How can a small helical protein hold on to a surface where acidic side chains lie among exposed hydrophobic ones? Charged groups give up water reluctantly, while nonpolar patches need a partner of matching shape. That is the problem posed by this site on a nucleotidyltransferase domain-containing protein from Synechococcales. All structures here are computer models, and all binding outcomes are predictions drawn from them, not measurements.

The target sequence is: MAPQSQVAAEPAQIKADAVPEDVDLIVLFGSRAKGTHAPSSDWDIGICFQHDPDQPLRLFELDTLIAPLLGCSSDSIDLVDLEHSSYLLQRVVAEDGRLLFERHPGHYLNYCSRAIRQWADWCRREQKLTHERELLKA

The starting binder, a 79-residue miniprotein, is: MDPALRRLLAVPLSDELRFEREAPRALKAVVRQLLRRYRRNPEEAERRIRELKAEVYAGFARGPRGNREIREALLRQAA

Backbone model:
Amino acid sequence: MAPQSQVAAEPAQIKADAVPEDVDLIVLFGSRAKGTHAPSSDWDIGICFQHDPDQPLRLFELDTLIAPLLGCSSDSIDLVDLEHSSYLLQRVVAEDGRLLFERHPGHYLNYCSRAIRQWADWCRREQKLTHERELLKA
Amino acid sequence: MDPALRRLLAVPLSDELRFEREAPRALKAVVRQLLRRYRRNPEEAERRIRELKAEVYAGFARGPRGNREIREALLRQAA
Repeated sequence: MAPQSQVAAEPAQIKADAVPEDVDLIVLFGSRAKGTHAPSSDWDIGICFQHDPDQPLRLFELDTLIAPLLGCSSDSIDLVDLEHSSYLLQRVVAEDGRLLFERHPGHYLNYCSRAIRQWADWCRREQKLTHERELLKA
Repeated sequence: MDPALRRLLAVPLSDELRFEREAPRALKAVVRQLLRRYRRNPEEAERRIRELKAEVYAGFARGPRGNREIREALLRQAA
């Protein structure tokens, strides 16, 4: 039997009908996903959700809707919009993340594949620029 | 100044992962500040929040090169 302290954070324990209809993906990352956290550590949560231009504060509202699903206070949850985060953070979520919920099977796998490719492309571009700057100094 | 923004400002731009992990927290803090500051003018609060989010999200899309612009946008709206 899995430890009780991890039940709400495991993907199999979140019921689809409890997740807001506009949320498609919930991923735990950061220290809690890696098991390196302190008891007081924030919950680092990445989400993908359907943006509505008429609801610009939706991400902020989702703090209060998602936190109960995890059994934590909305003040201790740190929601990140996975589609509007840096390539580095997206890669971290892909490498270290633990899937908690996906509305459509395969969504997280596709997200991870895209995040890794985007990061690799960015690194190649930055390495080329750094090399060119080094040659100009010579 | 809000502690989350203070923590972000203490991160050197060269510490890219730390900056990018702290930036969403600072964004949330500044959004809360804008809501409090403009509580009698919710249309202005919304306009500033949309502007701030657009700048921060555009900065994220540019990788670490966008982090200076993210910092400046947060400071501008928090001022």

Each trial makes one mutation in the template, meaning the best binder so far.

Would R62Q be a predicted gain or loss for binding? Neither one, and the template stays. In the binder's third helix, arginine only grazes target W122, and glutamine does the same. So marginal a contact seems to have little use for the positive charge.

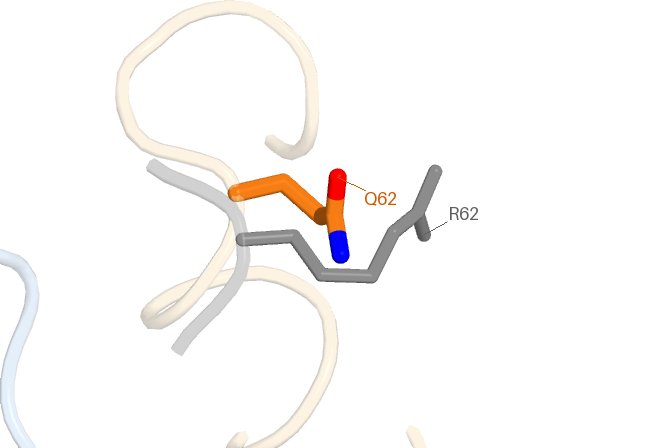
R62Q, with no target residue near enough to draw; close-ups show the old side chain in gray, the new one in orange and target residues in blue. Dashes in these pictures mark polar contacts in a single prediction; a bond that most other predictions lack is treated as absent in the text.

Assuming the R25E variant were built, would it beat the template? Probably not; it is predicted to fall short. From the binder's second helix, R25 forms salt bridges with D44 and D78 on the target's strands. With glutamate, the binder cannot be placed reliably, so its new contacts are unknown. Repulsion between carboxylates is a likely cause.

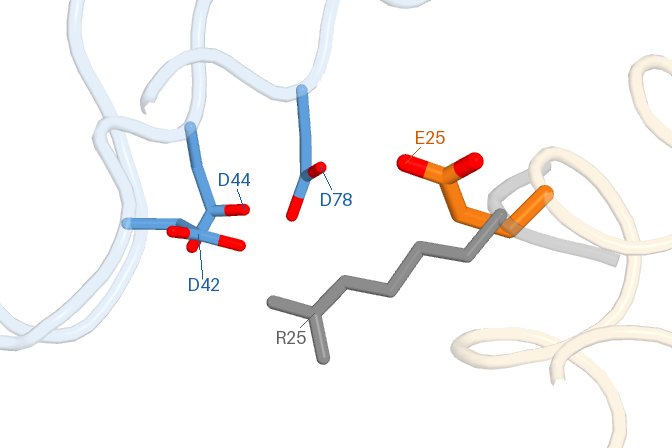
R25E with target D42, D44 and D78.

How does the K28M variant bind compared with the template? Far more weakly, the prediction says. Lysine, also in the second helix, lies against target F60 and pairs its charge with target D63. The methionine variant yields no trustworthy arrangement of the complex. Methionine can mimic lysine's greasy stem but not its charged tip, which suggests that the charge matters here.

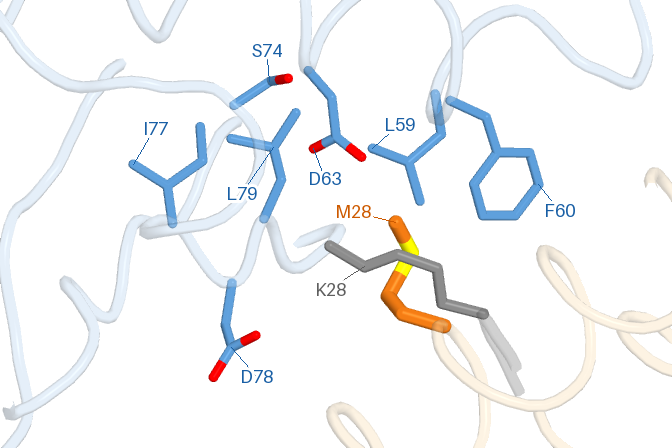
K28M with target L59, F60, D63, S74, I77, D78 and L79.

How is predicted binding affected by E46V? It isn't, really, and the mutation is set aside. Glutamate in the third helix rests against P56 in a target loop, and so does valine, so this contact appears to need no charge. Elsewhere, binder R21 loses its salt bridge to target D44 at no evident cost.

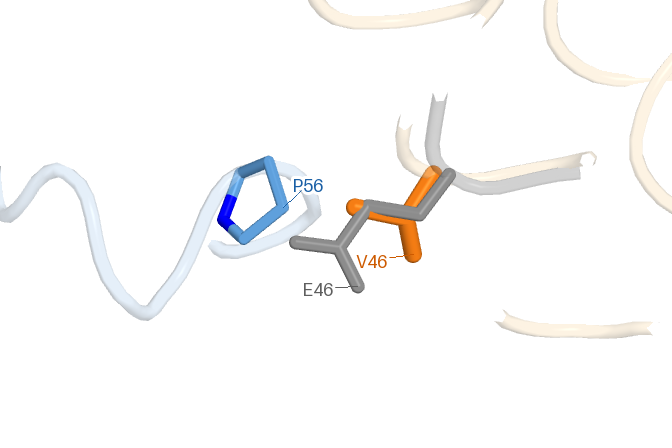
E46V with target P56.

Is E43P expected to be a gain or a loss? A gain, and this variant becomes the template. Neither glutamate nor proline at this third-helix position keeps up any contact with the target, although binder L17 newly meets target V92. The local contacts do not explain the result. Proline may steady the beginning of the helix, but that is conjecture.

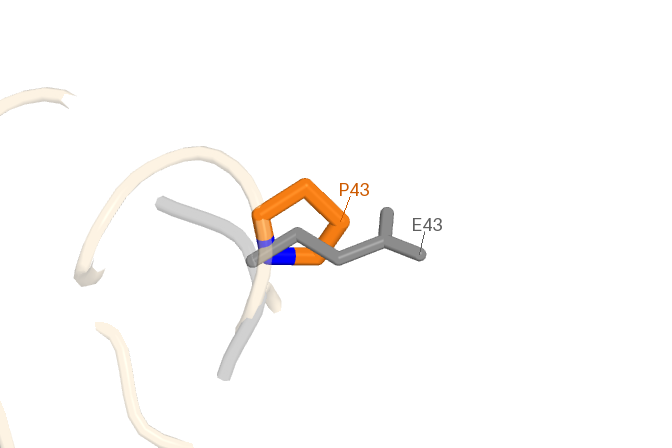
E43P, with no target residue near enough to draw.

If P24W were added, would the variant outdo the new template? Most likely, yes, and by a large predicted margin, so it joins E43P in the template. Proline in the second helix only brushes target V80, whereas tryptophan nestles against target L59, V80, D81 and S85. The broad indole ring probably fills space that was left empty, and removing a mid-helix proline may help too.

Other contacts shift with it. Binder E20 gains a hydrogen bond to the backbone of target S86 and contact with L89, and binder L27 reaches target F60. Binder L17 and E20 leave target L88, and the binder's own F60 leaves target H84.

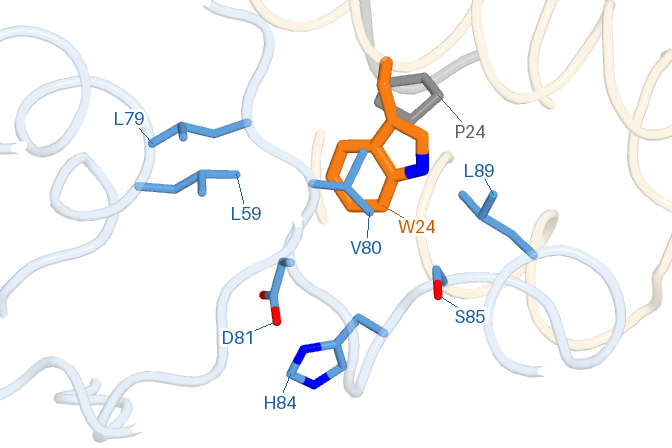
P24W with target L59, L79, V80, D81, H84, S85 and L89.

How does modelled binding of the E20K variant compare with the template's? It is far weaker. E20, in the second helix, hydrogen-bonds to both the side chain and the backbone of target S86 and also touches L89. Lysine retains only plain contact with S86, presumably because its ammonium group cannot accept hydrogen bonds as a carboxylate does. Binder W24 also loses target S85, and binder K53 loses target F60.

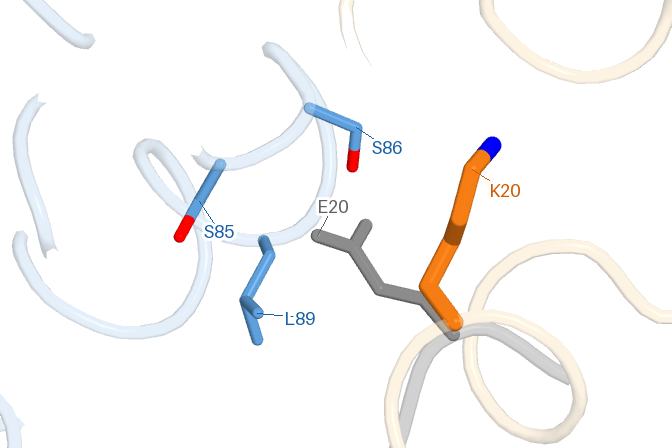
E20K with target S85, S86 and L89.

What does E20W do to predicted binding? It lowers it sharply. Tryptophan merely skims target S86, without glutamate's hydrogen bonds or its contact with L89. Binder W24 again parts from target S85, and binder R25 loses its bridge to target D44. Both replacements point the same way: this loop seems to call for a hydrogen-bond acceptor, and bulk is no substitute.

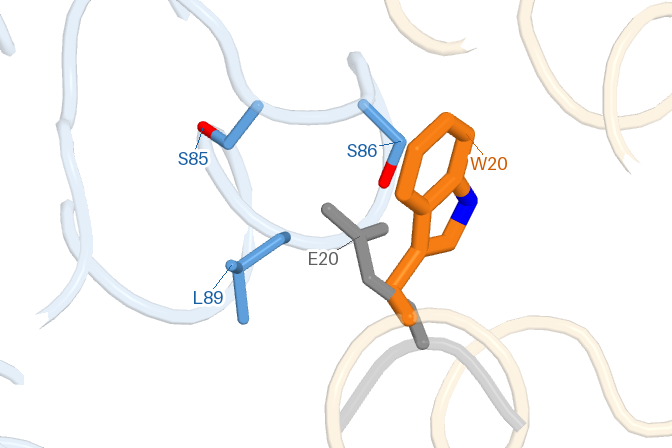
E20W with target S85, S86 and L89.

Would Y57L count as a gain or a loss in the predictions? Neither, so tyrosine stays. In the template, this third-helix residue hydrogen-bonds to target D81 and leans on D81 and H84. Leucine keeps only H84. The hydrogen bond apparently adds little, perhaps because water serves the aspartate about as well.

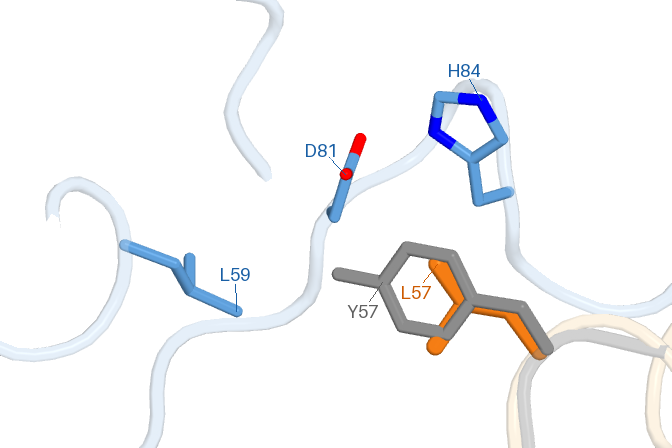
Y57L with target L59, D81 and H84.

Assuming the K28R variant were made, would it beat the template? Probably not; they are predicted to be even, and lysine remains. Besides its contacts with target F60 and D63, K28 now hydrogen-bonds to the backbone of target S74 and I77. Arginine keeps F60 and I77, drops S74, and swaps D63 for a salt bridge with D78. Set beside K28M, this suggests that a long, positive side chain matters more than which aspartate it finds.

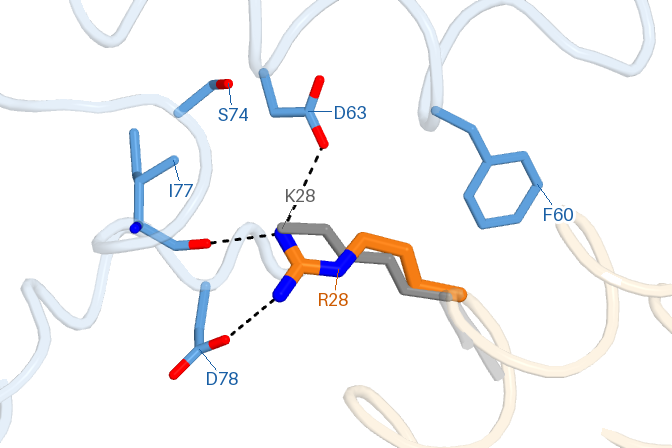
K28R with target F60, D63, S74, I77 and D78.

How is the R21A variant expected to bind relative to the template? About as tightly, so it is not adopted. Alanine gives up this second-helix arginine's salt bridge to target D44 and makes no lasting contact of its own, while binder L17 picks up target L88 and L89. That gain may compensate, or the bridge may be redundant, since binder R25 also pairs with D44.

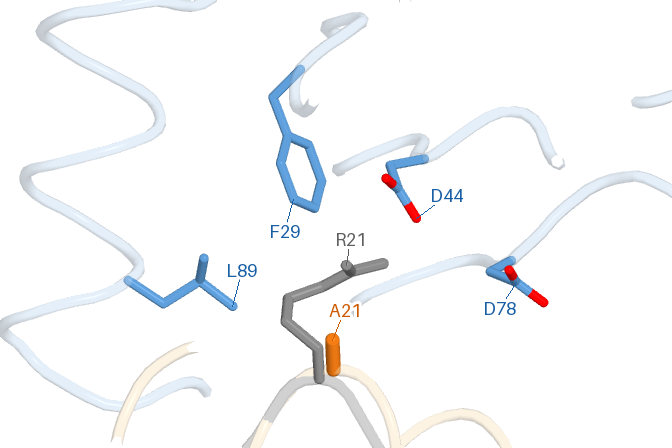
R21A with target F29, D44, D78 and L89.

How is computed binding affected by R65V? Hardly at all, and the template is unchanged. Arginine in the fourth helix forms a salt bridge with target E126, whereas valine has no persistent partner on the target. An ion pair away from the main contact patch, probably exposed to water, may be worth little.

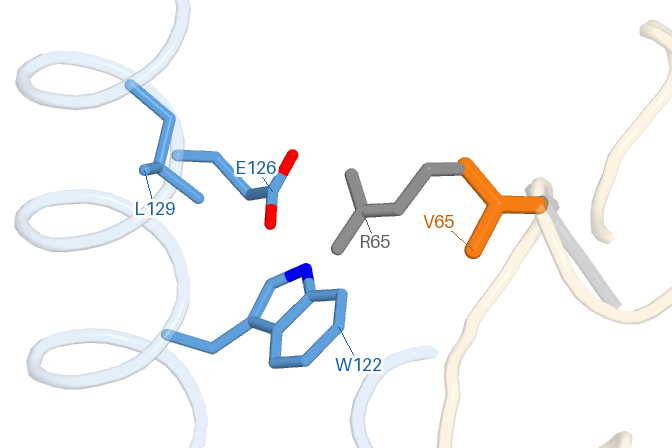
R65V with target W122, E126 and L129.

Would E16Q be a gain or a loss for predicted binding? A large loss. Glutamate and glutamine both sit against target L88 from the second helix, so the direct contact does not account for it. Elsewhere, binder L13 gains target L88 and binder L17 gains L88 and L89, while binder R25, K53 and Y57 lose contacts with target D44, F60 and D81, respectively. Removing the charge may shift how the whole binder sits, though the cause is uncertain.

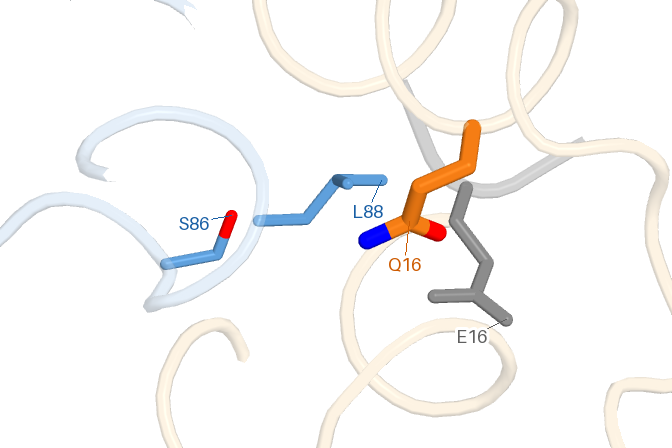
E16Q with target S86 and L88.

If the R32E variant were built, would it surpass the template? Probably not; the prediction puts them level, and arginine stays. R32, late in the second helix, bridges to target D63, while glutamate holds no regular contact. Unlike R25E, this charge reversal is tolerated, perhaps because the side chain can turn toward water and binder K28 already pairs with D63.

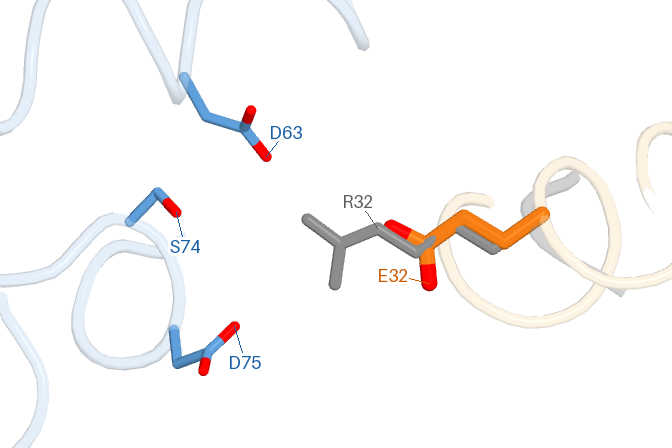
R32E with target D63, S74 and D75.

How does the V31S variant compare with the template in modelled binding? It binds much the same and is not carried forward. Valine in the second helix touches target F60, and the smaller, polar serine still does, although binder K53 loses its contact with that ring. This position seems not to depend on valine's hydrophobic bulk.

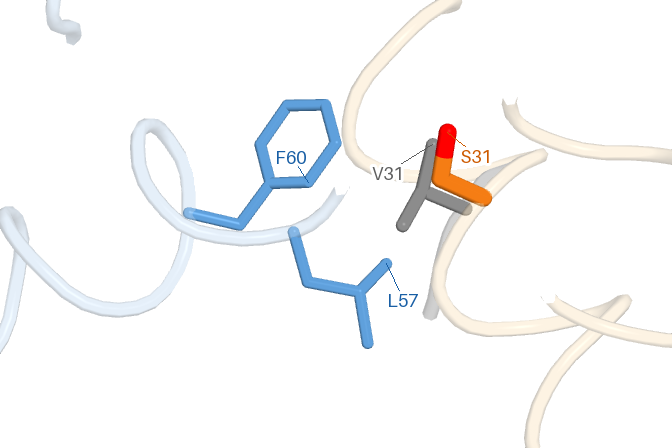
V31S with target L57 and F60.

How is predicted binding affected by L27P? Negatively, so leucine is kept. Leucine lies against target F60, which proline scarcely reaches. Binder K28 and K53 lose hydrogen bonds to the backbone of target I77 and P56, respectively, and binder E46 leaves P56. New contacts from binder L17, W24 and V31 to target L89, H84 and L57, respectively, do not make up for this. Proline lacks a backbone NH, so it probably distorts the second helix as well as uncovering the ring.

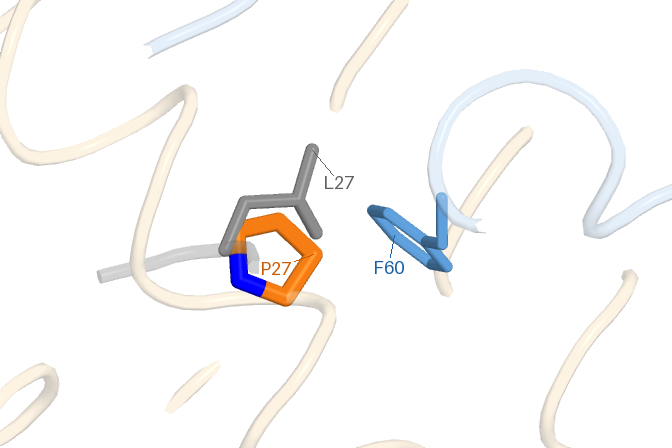
L27P with target F60.

Which design comes out best overall? The one carrying E43P and P24W, which is predicted to bind far better than the starting binder, with a confidently modelled interface.

Its sequence is: MDPALRRLLAVPLSDELRFEREAWRALKAVVRQLLRRYRRNPPEAERRIRELKAEVYAGFARGPRGNREIREALLRQAA

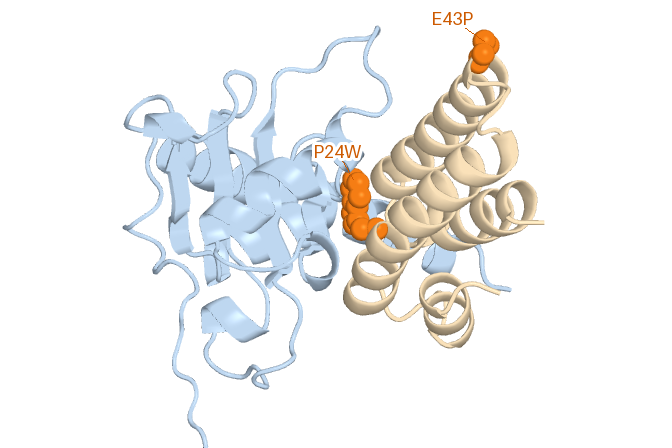
The final complex, with the target in pale blue, the binder in pale orange and the side chains that differ from the start as orange spheres.

What, then, does this target want from a binder? The predictions favor an interface carried mainly by the binder's second helix. They favor a large aromatic at 24 against target L59, V80, D81 and S85, glutamate at 20 to hydrogen-bond with target S86, and leucine at 27 against target F60. Arginine at 25 suits target D44 and D78, and either lysine or arginine at 28 spans target F60 and a neighboring aspartate. Glutamate at 16 and proline at 43 are also preferred, for reasons the contacts leave unclear.

Binder positions 21, 31, 32, 46, 57, 62 and 65 each tolerate the one substitution tried, so not every modelled salt bridge or hydrogen bond needs preserving. The predictions argue against an acid at 25, removing the charge at 16 or 28, giving up the hydrogen-bond acceptor at 20, and proline at 24 or 27 in the middle of the binding helix.